A nanobody against a Corynebacterium HD domain-containing protein

The target was an HD domain-containing protein from Corynebacterium: MNTWLATAERVARAAHADQVDKAQEPYIHHPERVARITAGITPSEEARAAAWLHDVLEDTVVTSADLRDVGIPETVIEVVELLTRGETEDIDSYIKRLRGHPLARAVKVADLVDNSSPVRLDALPAADHERLRAKYHRMWALLLDTAPAF

The starting nanobody, numbered sequentially rather than by an antibody scheme, was: QVQLQESGGGLVQAGDSLRLSCAASGRTSSIYMMGWFRQAPGKEREFVAASGSNTYYADSVKGRFTISRNNAKNTVYLQMNSLKPEDTAVYYCVATELNLSRLFSYLQFYAYWGQGTQVTVSS

The predicted pose of the binder on its target:
Amino acid sequence: MNTWLATAERVARAAHADQVDKAQEPYIHHPERVARITAGITPSEEARAAAWLHDVLEDTVVTSADLRDVGIPETVIEVVELLTRGETEDIDSYIKRLRGHPLARAVKVADLVDNSSPVRLDALPAADHERLRAKYHRMWALLLDTAPAF
Amino acid sequence: QVQLQESGGGLVQAGDSLRLSCAASGRTSSIYMMGWFRQAPGKEREFVAASGSNTYYADSVKGRFTISRNNAKNTVYLQMNSLKPEDTAVYYCVATELNLSRLFSYLQFYAYWGQGTQVTVSS
């Protein structure tokens, strides 16, 4: 494992250390699974590092400057920034802007595979099931739409 | 794979000085920063000081405490002057492989922790 890929894992584990997911499991298990799934999609170590870090900017005190300071490459930071949804950004705009970057797309595919698994969805309160399934179905449709309008 | 051992704690009176030491052993070449957190009875652990490429201090100890390192011995020191009853706590040595320029006060970014040494300051 190269130095900055190991650093990405360490930062993610530290930043998410006290967080839980909606099913009350340690949140770090999600970035860990996404990194594993990403490794099955692409050999890119930048994509794996970005998978570890993909929620760090959105959900923790860590900033892009902090990532730079600990030695995360700019190529990885760019992918993490693309994967970070703006506070007022609608889902369509978010997916359309990230899907053009091969590594961001690969990580987002891995993220959706993990988030939309039946085990994870069925572990959530019933009130969330239909809303989340519809959300993820729309994200899948937009992400898999790679044909330009020519 | 890094072990930290504190020493130098004890019982002192307000206004006294005390010097804490912490020796690192094991895979010490990976250590970037070393420092100190403390925990008073019934309170959360709080940042005291850290030394890496720069030195950092909590506002409550600035001017009274000085952190220093002997890199050849993999040892960090905390010189605590003008001690107050409010400084009473268990003091933990900490270390990390990360360059924590802004994140130095967040305990989750320190992978290695000592067992702690008690400092008691009586009035």
């Amino acid at each position: 494992m190269n130095t900055w890929l190991a650093t990405a894992e360490r930062v993610a584990r530290a930043a998410h250390a006290d967080q839980v997911d909606k099913a009350q499991e340690p949140y770090i298990h999600h970035p860990e699974r996404v990194a594993r799934i990403t490794a099955g999609i692409t050999p890119s170590e930048e994509a794996r590092a970005a998978a570890w870090l993909h929620d760090v900017l959105e959900d923790t005190v860590v900033t892009s400057a902090d990532l730079r300071d600990v030695g995360i490459p700019e190529t990885v930071i760019e992918v993490v920034e693309l994967l970070t949804r703006g506070e007022t950004e609608d889902i369509d705009s978010y997916i359309k802007r990230l899907r053009g970057h091969p590594l961001a797309r690969a990580v987002k595919v891995a993220d959706l595979v993990d988030n939309s698994s039946p085990v994870r969805l069925d572990a959530l309160p019933a009130a969330d099931h239909e809303r989340l399934r519809a959300k993820y179905h729309r994200m899948w449709a937009l992400l898999l739409d790679t044909a330009p309008a020519f | 794979q890094v072990q930290l051992q504190e020493s130098g704690g004890g019982l002192v009176q307000a206004g006294d000085s005390l010097r804490l030491s912490c020796a690192a052993s094991g895979r010490t070449s990976s250590i970037y920063m070393m420092g100190w957190f403390r925990q008073a009875p019934g309170k959360e652990r709080e940042f005291v000081a850290a030394s890496g490429s720069n030195t950092y201090y909590a506002d409550s100890v600035k001017g009274r405490f000085t952190i220093s390192r002997n890199n050849a011995k993999n040892t960090v020191y905390l010189q605590m002057n003008s001690l107050k009853p409010e400084d009473t706590a268990v003091y933990y040595c900490v270390a990390t492989e990360l360059n924590l320029s802004r994140l130095f006060s967040y305990l989750q970014f320190y992978a290695y922790w000592g067992q702690g040494t008690q400092v008691t300051v009586s009035s």

All structures and binding outcomes here were predictions, with no experimental measurements behind them.

The variant with asparagine in place of the binder's Gln108 was predicted to bind the target worse. Gln108, in the CDR3 loop, had rested against Ala14 in a target helix, whereas the variant could not be placed reliably. Asparagine keeps the amide but is one carbon shorter, so it may have lacked the reach.

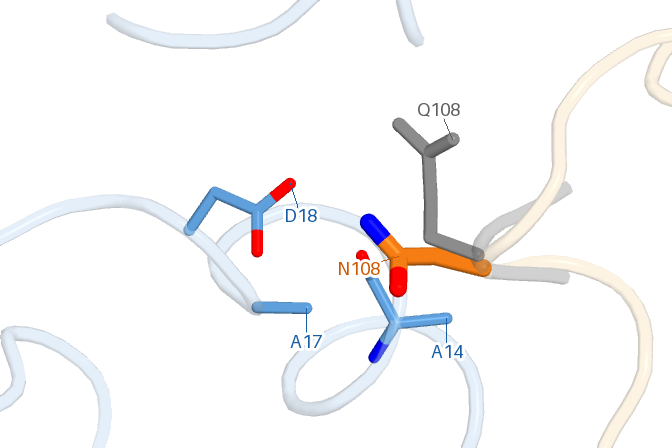
Asparagine (orange) in place of Gln108 (gray), laid onto the earlier pose, with target Ala14, Ala17 and Asp18 in blue. Here and below, any dashes link polar atoms that lie close in one sampled model; only those that persist from model to model count as bonds in the text.

The variant with glutamate in place of Phe109, also in CDR3, probably bound less strongly, according to the prediction. The ring had covered target Ala14, Ala15 and Val62, and no convincing pose remained without it. A carboxylate was presumably costly to bury against that nonpolar patch.

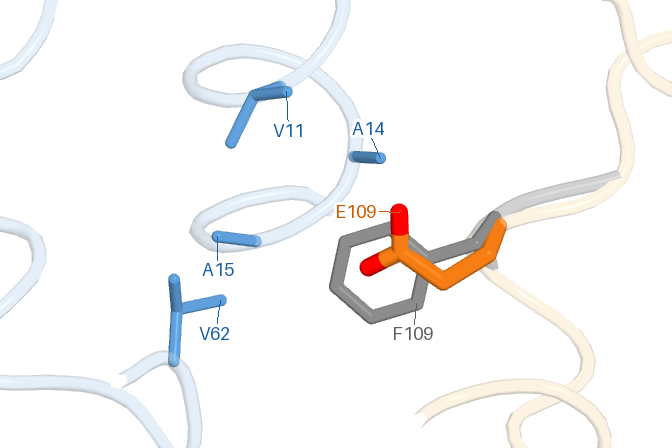
Glutamate in place of Phe109, laid onto the earlier pose, with target Val11, Ala14, Ala15 and Val62.

With lysine in place of Phe109, the target was expected to find the binder a looser partner. Again the binding arrangement became uncertain. Since both charges lost ground, the patch seemed to prefer a hydrophobic side chain, and the starting design remained the running best.

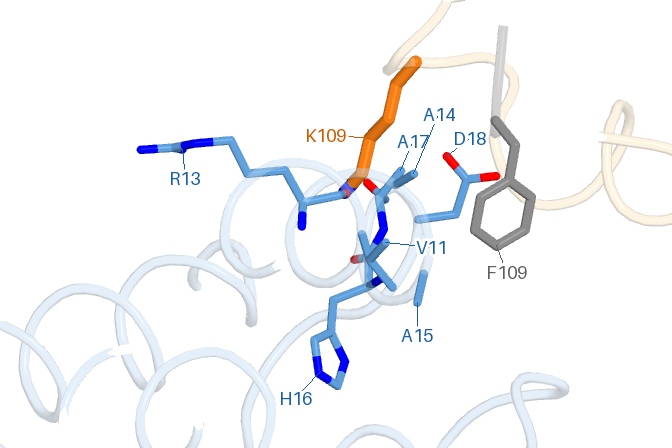
Lysine in place of Phe109, laid onto the earlier pose, with target Val11 and Arg13 through Asp18.

A variant with lysine in place of CDR3's Ser101 was built from the running best, and it was the stronger binder in prediction. Serine had hydrogen-bonded to target Asp69, while lysine lay against that residue instead. Its length and positive charge plausibly suited this acidic spot on a helix, although no salt bridge was seen. The swap was carried forward.

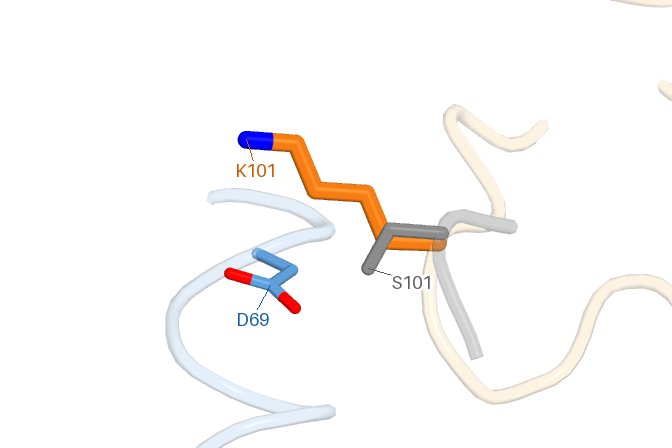
Lysine in place of Ser101, with target Asp69.

The variant with phenylalanine in place of CDR3's Tyr106 was computed to bind the target better. Both rings leaned on Val61 in a target loop, so the contacts alone did not explain the gain. Losing the hydroxyl may have made the ring easier to bury beside valine. The running best now carried Lys101 and Phe106.

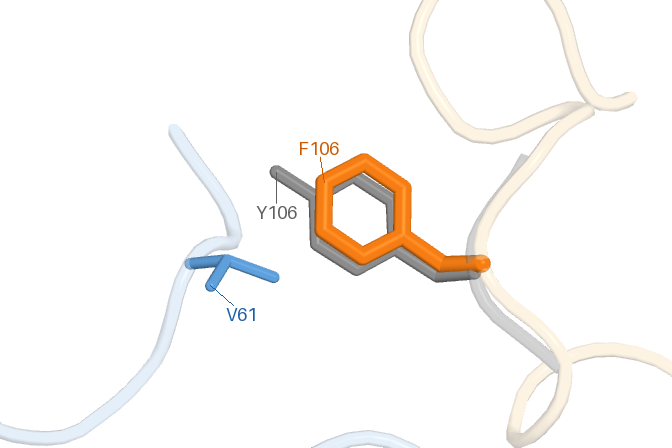
Phenylalanine in place of Tyr106, with target Val61.

The variant with isoleucine in place of CDR3's Leu100 probably bound far less strongly, as modelled. Leu100 had no consistent contact with the target, yet the variant had no dependable pose, a loss the contacts left unexplained. Isoleucine branches closer to the backbone and might have disturbed the loop's shape.

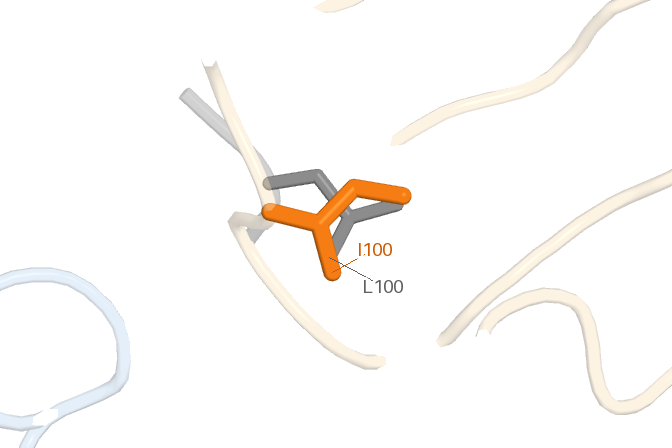
Isoleucine in place of Leu100, with no target residue near enough to draw.

With histidine in place of CDR3's Leu103, the binder was predicted to be a much looser partner. Leucine had sat against target Asp66, and with histidine the complex could not be modelled with confidence. Although histidine can pair with an aspartate, this position may have depended on leucine's shape and nonpolar surface.

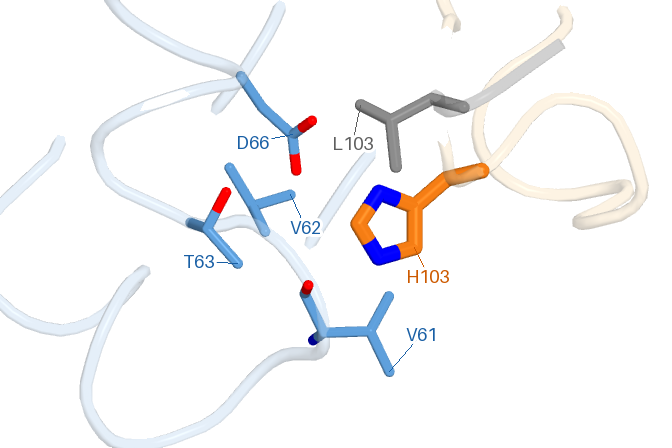
Histidine in place of Leu103, with target Val61, Val62, Thr63 and Asp66.

A variant with tyrosine in place of Phe109 was made from the running best, and it was by far the weaker binder in the calculation. Phenylalanine's seat on target Ala14, Ala15 and Val62 gave way to an uncertain pose. Together with glutamate and lysine, this suggested a patch intolerant of polar groups, even a single added hydroxyl.

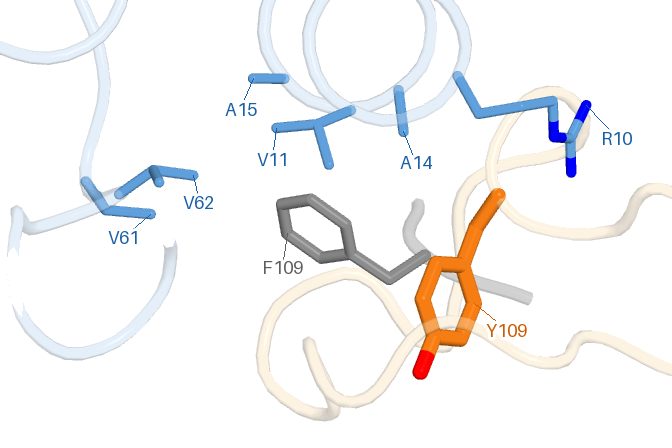
Tyrosine in place of Phe109, with target Arg10, Val11, Ala14, Ala15, Val61 and Val62.

The variant with lysine in place of CDR3's Arg102 was predicted to bind the target much worse. Arginine had formed a salt bridge with target Asp66 and a hydrogen bond to the backbone of target Val61, but lysine yielded no trustworthy arrangement. The charge was preserved, so the likely loss was the broad guanidinium group, which can engage both partners at once.

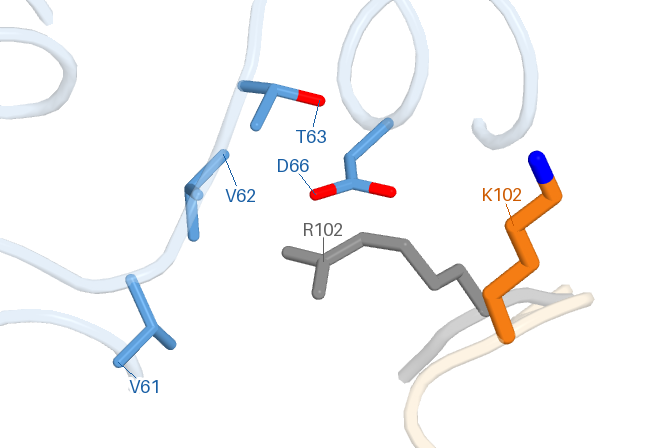
Lysine in place of Arg102, laid onto the earlier pose, with target Val61, Val62, Thr63 and Asp66.

The variant with asparagine in place of Gln108, this time alongside Lys101 and Phe106, probably bound far less strongly, by the prediction. In the running best, glutamine only grazed target Ala14 and Val61, yet shortening it again left the pose in doubt. Such light contacts hardly accounted for so large a loss, though length may again have mattered.

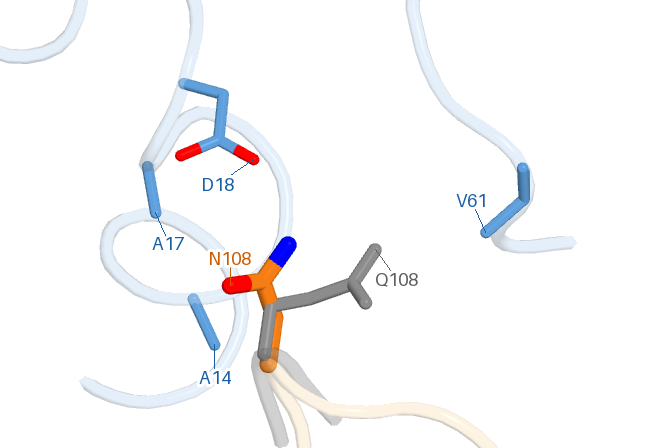
Asparagine in place of Gln108, laid onto the earlier pose, with target Ala14, Ala17, Asp18 and Val61.

With glutamate in place of Gln108, the target was expected to find the binder a far looser partner. Glutamine's light touch on target Ala14 and Val61 gave way to no settled pose. Glutamate matches its length but adds a negative charge, perhaps unwelcome near target Asp18. The position seemed to need both reach and a neutral amide.

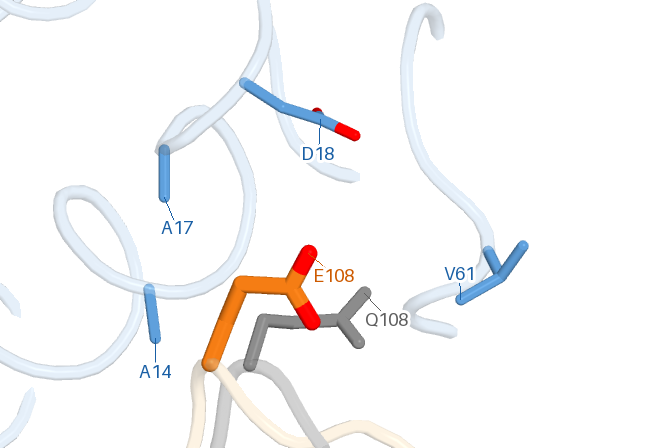
Glutamate in place of Gln108, with target Ala14, Ala17, Asp18 and Val61.

A variant with aspartate in place of CDR3's Asn99 was built from the running best, and it was computed to be the weaker binder. Both side chains just brushed target Asp69 and Val70. With those contacts unchanged, repulsion between the new carboxylate and Asp69 was a plausible cause.

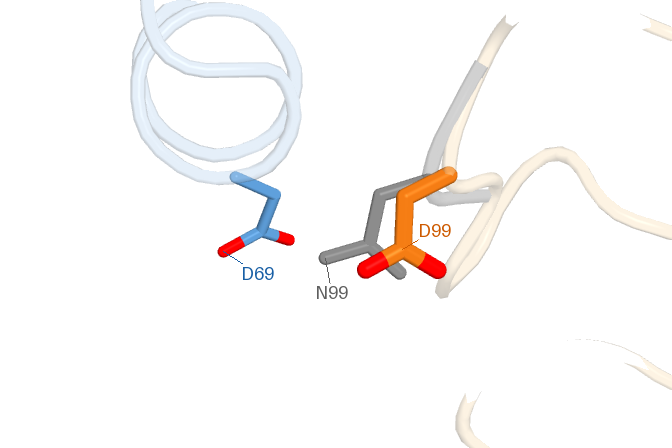
Aspartate in place of Asn99, with target Asp69.

The variant with methionine in place of CDR3's Leu98 was modelled as binding the target worse. Leucine had pressed against Val11 in a target helix, while methionine only skimmed target Val11 and Val70. The binder's Gln108 gained firmer contact with target Ala14, but this apparently did not offset the poorer fit of a flexible, unbranched chain.

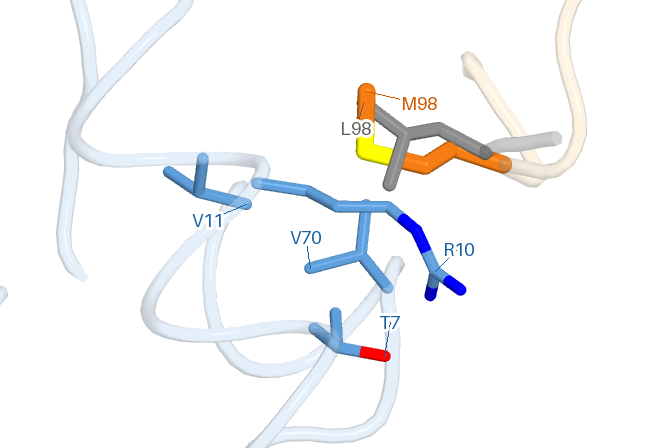
Methionine in place of Leu98, with target Thr7, Arg10, Val11 and Val70.

The variant with isoleucine in place of Leu98 probably bound much less strongly, as computed. Where leucine had met target Val11, isoleucine left the binder without a reliable placement. Since methionine and isoleucine are both hydrophobic and close to leucine in size, the position appeared to select for shape.

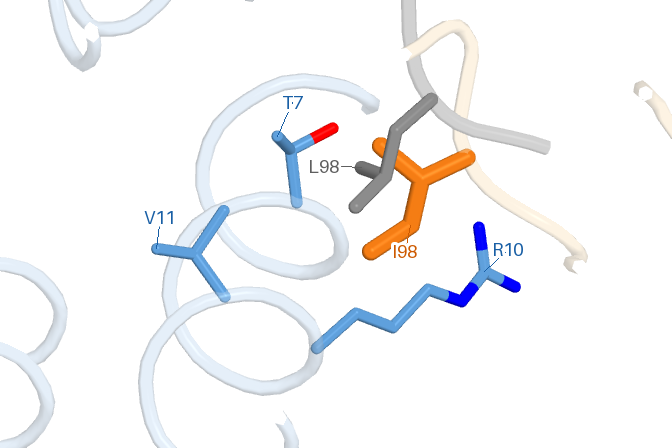
Isoleucine in place of Leu98, with target Thr7, Arg10 and Val11.

With proline in place of CDR3's Leu107, the binder was predicted to be a tighter partner. Neither residue made lasting contact with the target, so the contacts offered no explanation. Proline restricts the backbone and may have steadied the loop between the binder's Phe106 and Gln108. The swap joined Lys101 and Phe106 in the running best.

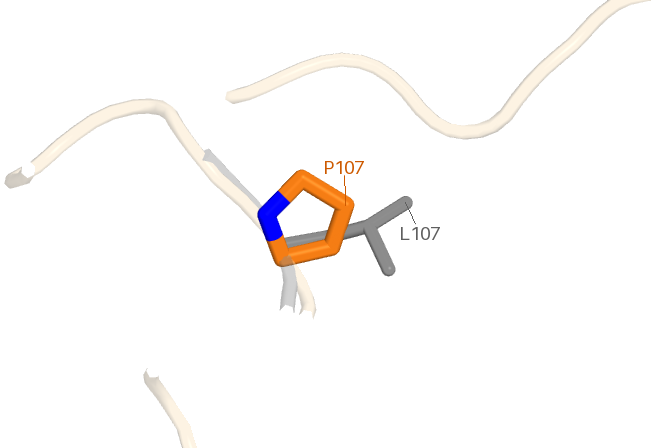
Proline in place of Leu107, with no target residue near enough to draw.

A variant with isoleucine in place of Phe106 was made from the running best, and it was much the weaker binder in prediction. Isoleucine scarcely reached target Val61, where the ring had rested. Elsewhere, binder Leu98 lost target Val11, binder Phe109 traded target Val62 for Val11, and binder Gln108 gained contact with target Ala17 and a hydrogen bond to target Asp18. The loop seemed to have shifted without an aromatic ring to hold it.

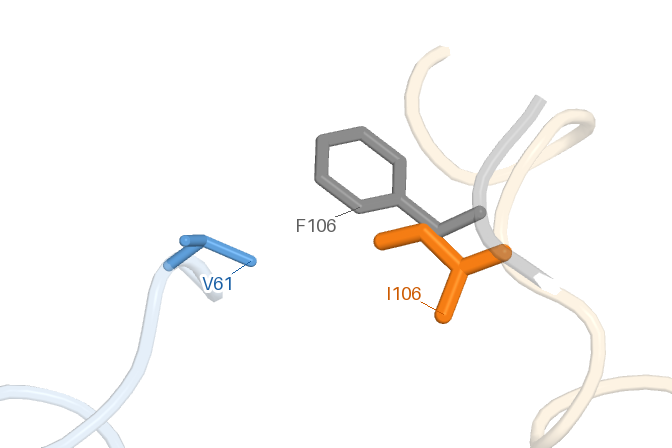
Isoleucine in place of Phe106, with target Val61.

The best design overall had lysine in place of Ser101, phenylalanine in place of Tyr106 and proline in place of Leu107. It was predicted to bind far better than the start, and its interface was modelled with confidence.

Its sequence was: QVQLQESGGGLVQAGDSLRLSCAASGRTSSIYMMGWFRQAPGKEREFVAASGSNTYYADSVKGRFTISRNNAKNTVYLQMNSLKPEDTAVYYCVATELNLKRLFSFPQFYAYWGQGTQVTVSS

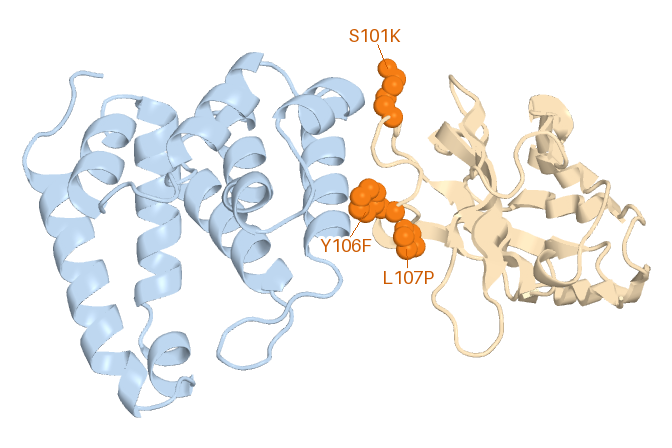
The final complex, with the target pale blue, the binder pale orange and the side chains that differ from the start as orange spheres.

The predictions favored an interface carried by CDR3, with closely fitted nonpolar side chains. In the final design, Leu98 lay against target Arg10 and Val11, Phe106 against target Val61, and Phe109 across target Ala14, Ala15, Val61 and Val62. Leu103 rested on target Asp66, and the long, neutral Gln108 on target Ala14. They also favored complementary charge: Arg102 bridged to target Asp66 while bonding to the Val61 backbone, and Lys101 lay against target Asp69. The binder's Glu97 formed a salt bridge with target Arg10, although it was never varied. Away from direct contact, Leu100 and Pro107 were preferred, possibly for loop shape.

The predictions argued against charged or polar groups at binder position 109, negative charge at 99 or 108, a shorter amide at 108, histidine at 103 and loss of the ring at 106. Even conservative swaps were costly, including lysine at 102, methionine at 98 and isoleucine at 98 or 100, so this target appeared to ask for a particular side-chain shape as well as suitable chemistry.